The starting design is a nanobody directed at the molybdopterin synthase catalytic subunit from Thermodesulfobacteriota. Every structure and binding effect described here is computed, and none is measured.

Target: MFKVISSAEEMPSLDSLIQEINEKAQGKIGLVFSYTGIVREYSRNGTKVKGVRIKVDRDKLAEIIEEAQKLPGIFEVRAFVREGELKVGDYVMRLVGAGDFRDNVINSLTNVLNQIKESVTYKEEIPA

Starting nanobody: EVQLVESGGGLVQAGGSLRLSCVASGIGANLDIMAWYRQPPGNERDWVATILGDGTKYADSVKGRFTVSRDNAKNTLYLQMNSLEPEDTATYYCWDLIKRIWGQGTLVTVSS

A model of the two together, with the target as the first chain:
Amino acid sequence: MFKVISSAEEMPSLDSLIQEINEKAQGKIGLVFSYTGIVREYSRNGTKVKGVRIKVDRDKLAEIIEEAQKLPGIFEVRAFVREGELKVGDYVMRLVGAGDFRDNVINSLTNVLNQIKESVTYKEEIPA
Amino acid sequence: EVQLVESGGGLVQAGGSLRLSCVASGIGANLDIMAWYRQPPGNERDWVATILGDGTKYADSVKGRFTVSRDNAKNTLYLQMNSLEPEDTATYYCWDLIKRIWGQGTLVTVSS
Repeated sequence: MFKVISSAEEMPSLDSLIQEINEKAQGKIGLVFSYTGIVREYSRNGTKVKGVRIKVDRDKLAEIIEEAQKLPGIFEVRAFVREGELKVGDYVMRLVGAGDFRDNVINSLTNVLNQIKESVTYKEEIPA
Repeated sequence: EVQLVESGGGLVQAGGSLRLSCVASGIGANLDIMAWYRQPPGNERDWVATILGDGTKYADSVKGRFTVSRDNAKNTLYLQMNSLEPEDTATYYCWDLIKRIWGQGTLVTVSS
């Protein structure tokens, strides 16, 4: 499951996501692994930043998340990606992966995250 | 440019076995995350199996009968198909999940 949310929308809490998935899994998962992306006040090269503008390729996100459900050890992957203009401290993305064993889930979720960053999200930093 | 080429398909009797190969070639070719799909005649493409690192996952319809593996030295992905049934008749494709590239397909026909 995935959702593209506006810059004004609240992201679902990690606690609520974990509880929903664990109840659905009925004993079939051993862990939940998550990533939350946050807008920093500086770029990778140290330049000051006051915000970012994010565009999301929805079709590509849908494909990646559907394929993610088929990765080894995965019970469920959920992604929430914010689109629009975000300020420092705002959440950009929340990615949650639940599954059987630590290596399976961490490896799978890392690959999903990398695919999203490479081909789904387009980030334009707004200089300070 | 990466290319995927499947081979090993053919005509086989029910209960028989086949091993399919998918060779990846070109600059940047690798087999980090790979999958097998199949398309039965006149139907949509169905997922069969995925491999990531040492981990594997199978569709329920093939679990216990099919085994996916790879040889990184040869840039080759394999699908070992045992106890074949007529319902396994399809064109089999390999899929690179990272590069999002399909192979050309190899036809498997399982006769009764």

Numbering is sequential along each chain, with no antibody scheme, and all mutations are in the binder. Its CDR3 faces the target's helices: W95 and L97 lie against target E67, R100 pairs with E63 and E67, and I98 meets Q115. In CDR2, L52 touches target P72 and N107, while K57 hydrogen-bonds to the backbone of Q69 and I74. I33 in CDR1 rests on target N111, and framework W47 on target K70.

Trial 1 changes W to K at position 95 and R to N at position 100, where both original residues engage target E67 and R100 also reaches E63. Given these mutations, the variant is expected to bind far more weakly than the starting design, which remains the reference (the best design so far). No reliable pose emerges. Losing the arginine's salt bridges is a plausible cause.

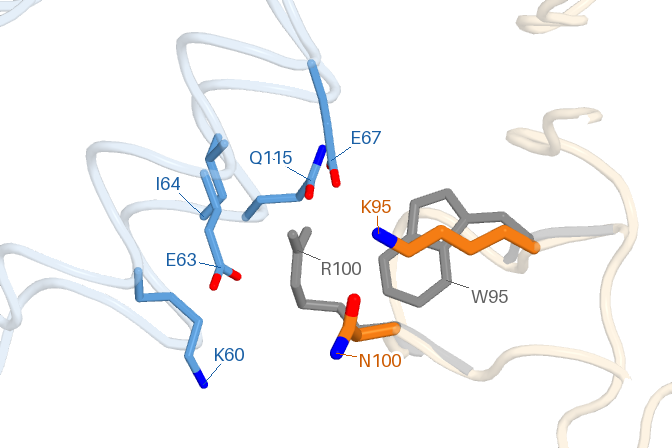
W95K and R100N overlaid on the earlier pose near target E63 and E67, with old side chains gray, new ones orange and target residues blue. In every panel, a dashed line is a polar contact in that particular model; the text goes by what most predictions agree on, which may be fewer bonds.

Trial 2 changes D to E at position 32, L to W at position 52 and L to T at position 97. D32 has no stable contact, L52 touches target P72 and N107, and L97 touches E67. Prediction places the variant far above the reference, which it replaces. W52 extends to target L71 and S108, while E32 stays unengaged and T97 only grazes the surface. The broad indole probably supplies the gain, though it is not tested alone.

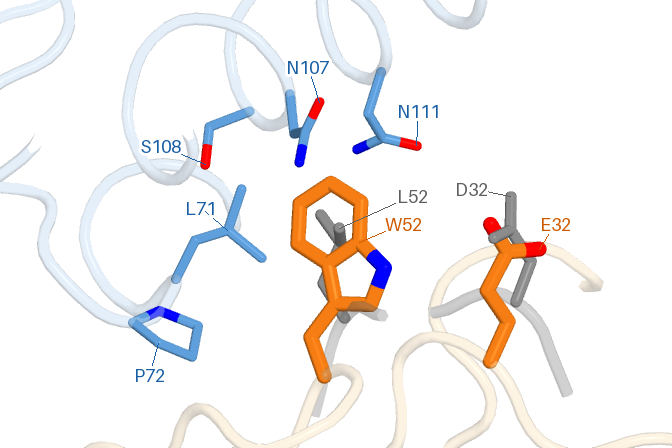
L52W and D32E with target L71, P72, N107 and S108.

Trial 3 changes G to K at position 55 and T to F at position 97, which only brush target P72 and the E67/Q115 pair, respectively. The binder shows a predicted gain in affinity and becomes the reference. K55 forms a salt bridge with target D103 and a hydrogen bond with N104. F97 lies against E67, L71 and Q115, its backbone bonding to Q115. Both plausibly help by filling underused space.

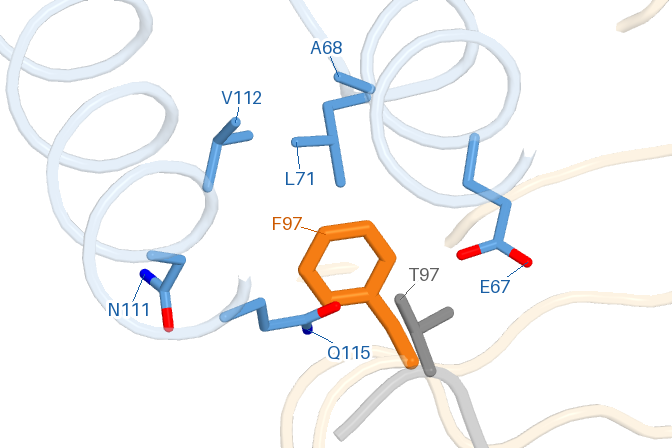
T97F with target E67, L71 and Q115.

Trial 4 changes K to R at position 55, which pairs with target D103, and W to L at position 95, which covers E67. The variant is expected to fall far short of the reference in binding. R55 keeps N104 but loses the D103 salt bridge despite its charge, and L95 scarcely reaches E67. Both acidic sites thus appear less well served.

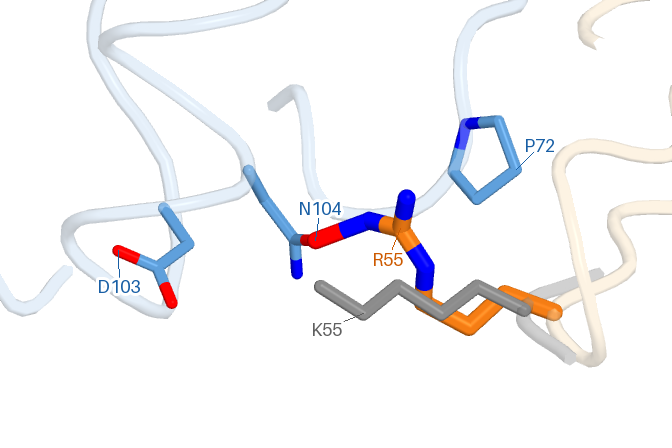
K55R with target P72, D103 and N104.

Trial 5 changes I to E at position 33 and T to D at position 56, which lightly touch target L71/N111 and P72, respectively. Modelled binding ranks far below the reference, with no dependable pose. Carboxylates may be costly to bury beside the nonpolar L71 and P72.

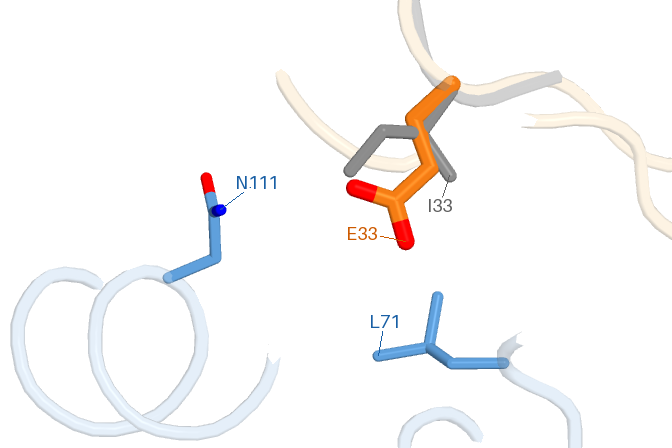
I33E overlaid on the earlier pose near target L71 and N111.

Trial 6 changes I to S at position 33, K to F at position 57 and F to Y at position 97. I33 skims target L71, K57 bonds to the backbone of Q69, L71 and I74, and F97 contacts E67, L71 and Q115. A large loss of affinity is predicted, and the placement is uncertain. Phenylalanine cannot donate the lysine's hydrogen bonds, which is one likely factor.

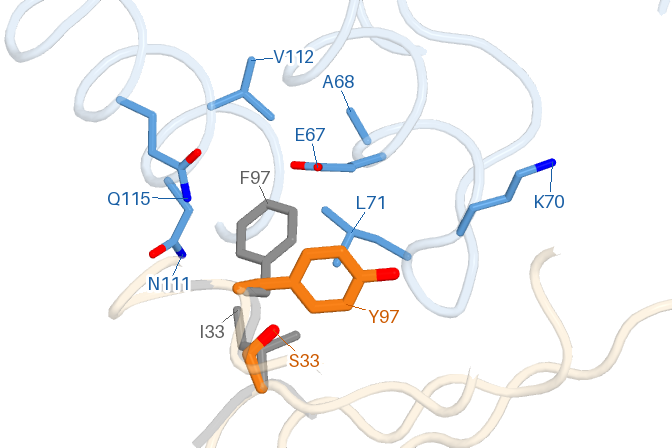
F97Y and I33S overlaid on the earlier pose near target E67, L71 and N111.

Trial 7 changes K to G at position 55, the partner of target D103 and N104, and F to V at position 97, which spans E67, L71 and Q115. The variant is expected to bind much less well than the reference. Both replacements make only glancing contact, suggesting that these sites reward reach and bulk.

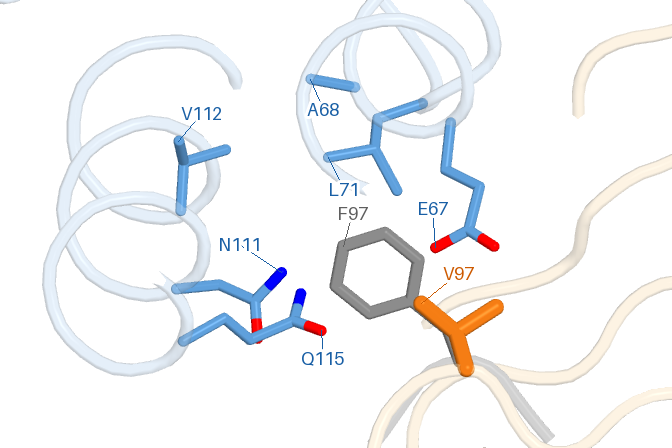
F97V with target E67, L71 and Q115.

Trial 8 changes G to N at position 53, which has no lasting contact, and W to R at position 95, which lies on target E67. Prediction places this variant above the reference, and both mutations carry forward. R95 forms salt bridges with target E63 and E67, and binder I33 and W52 regain packing on L71. N53 remains unengaged, so charge pairing is the likelier explanation.

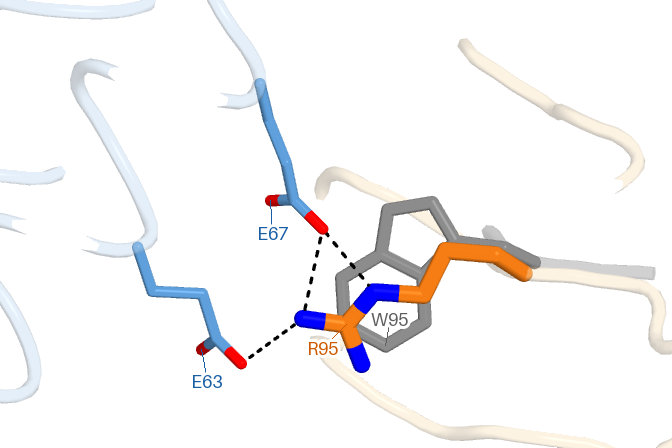
W95R with target E63 and E67.

Trial 9 changes I to L at position 33, K to Y at position 55 and F to Y at position 97. I33 touches target L71, K55 bonds to D103 and N104, and F97 covers E67, K70 and L71. Computed affinity drops sharply. L33 and Y97 preserve most of the packing, but Y55 keeps only P72, pointing to the lost polar bonds.

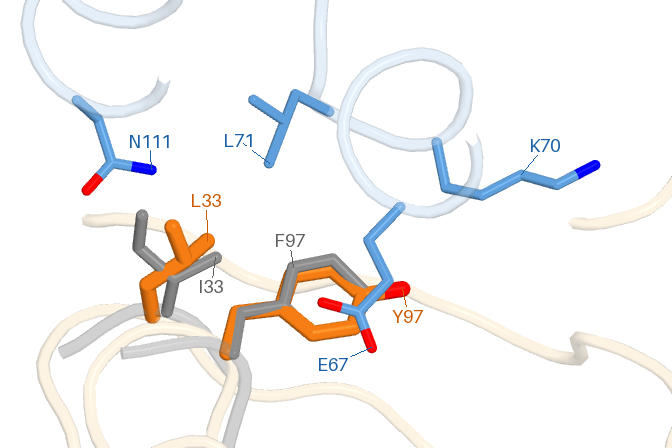
F97Y and I33L with target E67, K70 and L71.

Trial 10 changes T to Y at position 50, which bonds to the backbone of target K70, and R to T at position 100, which touches K60 and pairs with E63. The variant is expected to trail the reference by a wide margin, and no convincing pose is found. Tyrosine may crowd the target backbone, while threonine offers E63 no charge.

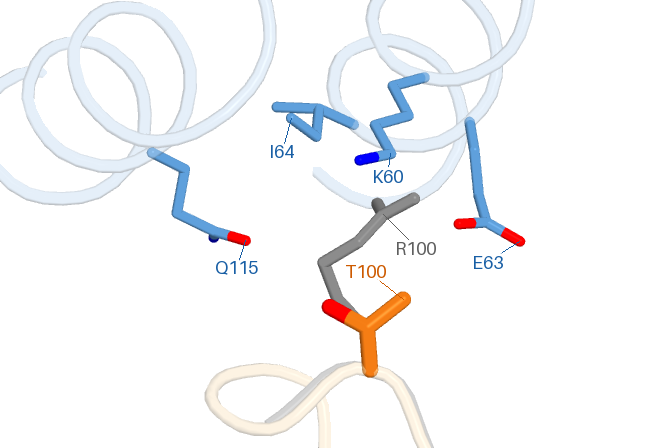
R100T overlaid on the earlier pose near target K60 and E63.

Trial 11 changes W to N at position 52, K to N at position 55 and R to W at position 95. W52 covers target L71, P72, N107 and S108, K55 pairs with D103, and R95 with E63 and E67. Modelled binding ranks below the reference. The asparagines hydrogen-bond to target N107 and N104, which apparently does not offset the lost packing and salt bridges.

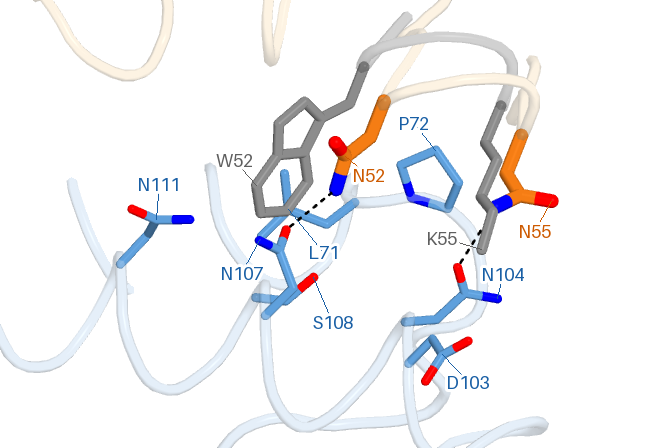
W52N and K55N with target P72, D103, N104 and N107.

Trial 12 changes W to A at position 52 and R to W at position 95, the residues facing the target's L71/P72/N107/S108 patch and E63/E67. Predicted affinity declines. A52 touches only P72, W95 only E67, and the unchanged K55 loses its bonds to D103 and N104. W52 may therefore also help position that lysine.

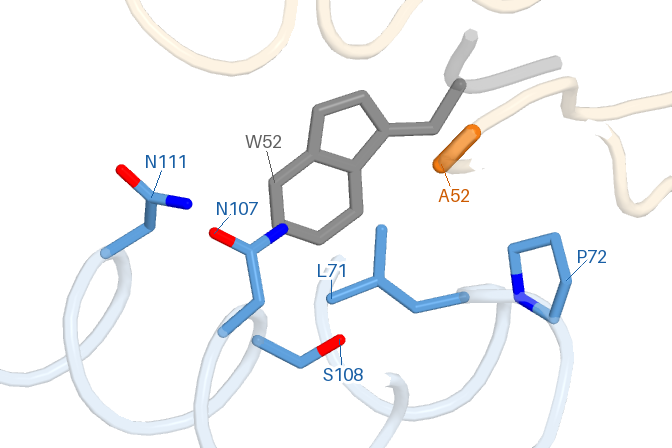
W52A with target L71, P72, N107 and S108.

Trial 13 changes K to L at position 55 and R to V at position 95, which pair with target D103 and E63/E67, respectively. The variant is expected to bind far more weakly than the reference. L55 retains only P72 and V95 has no persistent partner, consistent with hydrocarbon side chains suiting these acidic sites poorly.

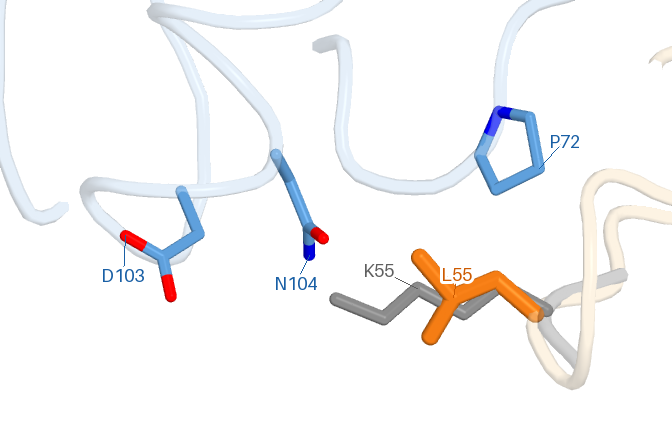
K55L with target P72, D103 and N104.

Trial 14 changes K to R at position 57, which bonds to the target backbone at Q69, L71 and I74, and R to K at position 100, which pairs with E63. Prediction places the variant about level with the reference, which is retained. R57 keeps the same bonds, while K100 pairs with target E67 and hydrogen-bonds to Q115. Either basic residue seems adequate at these positions.

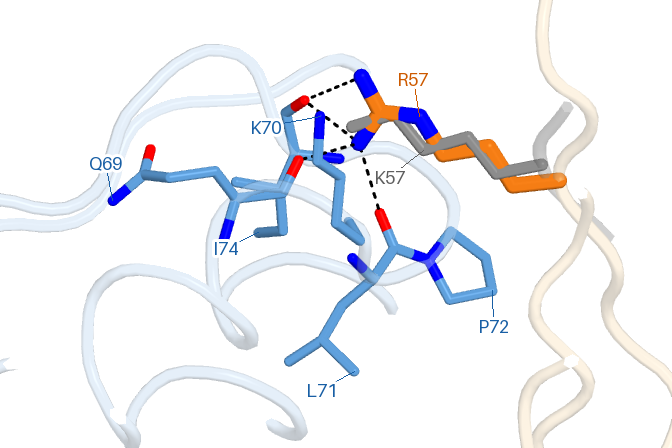
K57R with target Q69, L71 and I74.

Trial 15 changes T to F at position 50, which bonds to the target's K70 backbone, and R to N at position 95, which bridges E63 and E67. Computed affinity falls steeply, and the binder finds no well-defined pose. Phenylalanine lacks the hydroxyl and asparagine the length and charge, so either could be responsible.

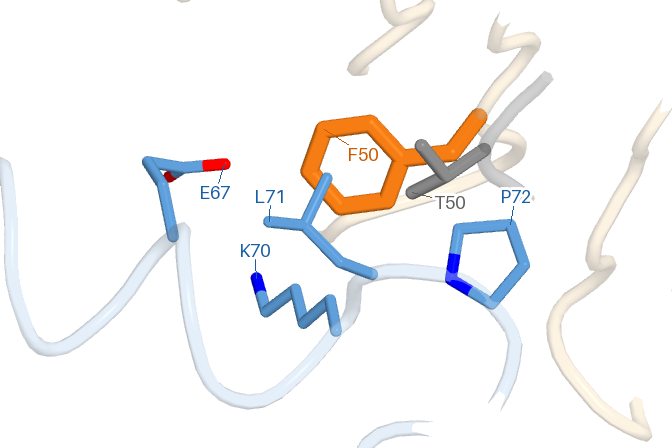
T50F with target K70, L71 and P72.

Trial 16 changes W to E at position 52, which spreads over target L71, P72, N107 and S108, and K to R at position 55, the partner of D103. The variant is expected to fall short of the reference in binding. E52 keeps only P72, and R55 again misses the D103 salt bridge, suggesting that lysine fits this geometry better.

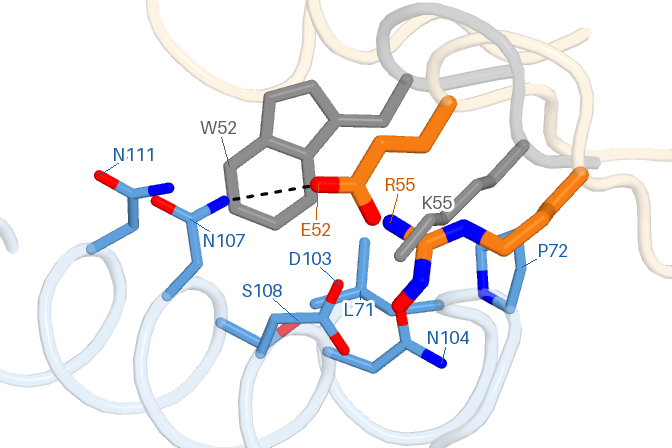
K55R and W52E with target P72, D103, N104 and N107.

Trial 17 changes K to W at position 57, which bonds to the backbone of the target loop, and R to D at position 100, which pairs with E63. Modelled binding ranks far below the reference, without a trustworthy pose. Aspartate probably repels E63, and tryptophan is unlikely to reproduce the lysine's bonds.

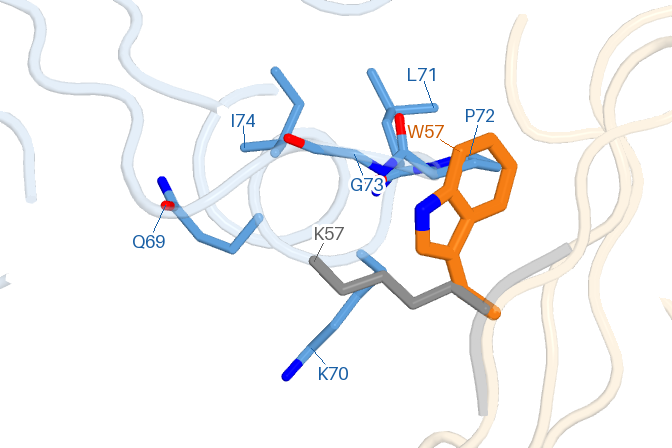
K57W overlaid on the earlier pose near target Q69, L71 and I74.

Trial 18 changes T to W at position 50 and K to L at position 57, both hydrogen-bonded to the target backbone between Q69 and I74. A large loss of affinity is predicted, with no settled placement. This exposed backbone appears to need well-placed polar partners more than hydrophobic bulk.

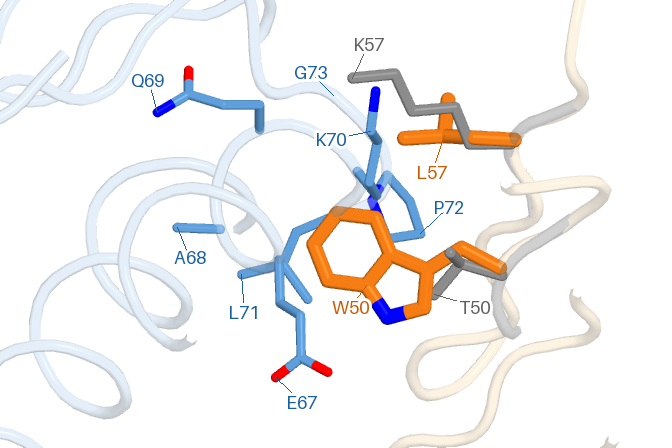
K57L and T50W overlaid on the earlier pose near target Q69, K70 and L71.

Trial 19 changes R to Q at position 95, which bridges target E63 and E67, and F to L at position 97, which covers E67, K70 and L71. The variant is expected to bind much more weakly than the reference. Q95 offers only a neutral hydrogen bond to E67, and L97 loses K70 and L71, so charge pairing and packing probably both suffer.

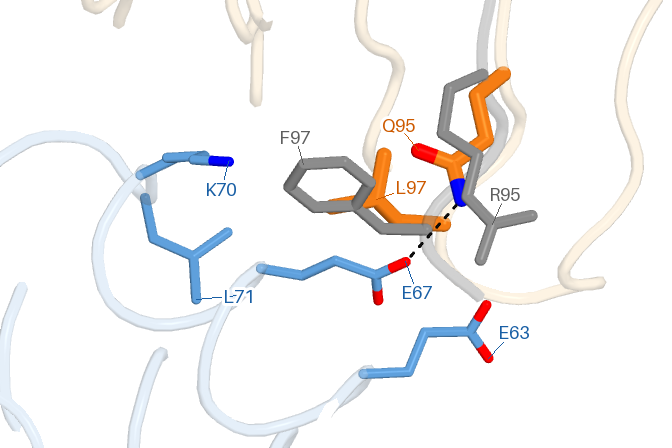
F97L and R95Q with target E63, E67, K70 and L71.

The best design is that of trial 8, predicted to bind far better than the start through a confidently modelled interface. It carries the new residues E32, W52, N53, K55, R95 and F97.

Final nanobody: EVQLVESGGGLVQAGGSLRLSCVASGIGANLEIMAWYRQPPGNERDWVATIWNDKTKYADSVKGRFTVSRDNAKNTLYLQMNSLEPEDTATYYCRDFIKRIWGQGTLVTVSS

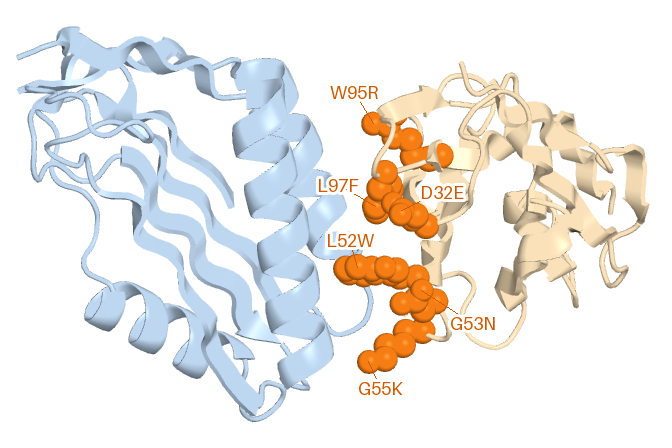
The final complex, with the target pale blue, the binder pale orange and side chains that differ from the start as orange spheres.

The predictions favor positive charge facing the target's acidic residues, with aromatic packing around L71 and P72, although no mutation is tested alone. Target E63 and E67 are best met by arginine at binder position 95 and arginine or lysine at 100, and target D103 by lysine at 55. The target backbone from Q69 to I74 favors hydrogen-bond donors: lysine or arginine at 57 and a compact threonine at 50. Tryptophan at 52 and phenylalanine at 97 provide broad packing, supported by I33 and W47, while binder positions 32 and 53 make no stable contact. The predictions argue against neutral or acidic replacements for the basic residues, bulky rings at 50, smaller side chains at 52 or 97, and carboxylates near target L71 and P72.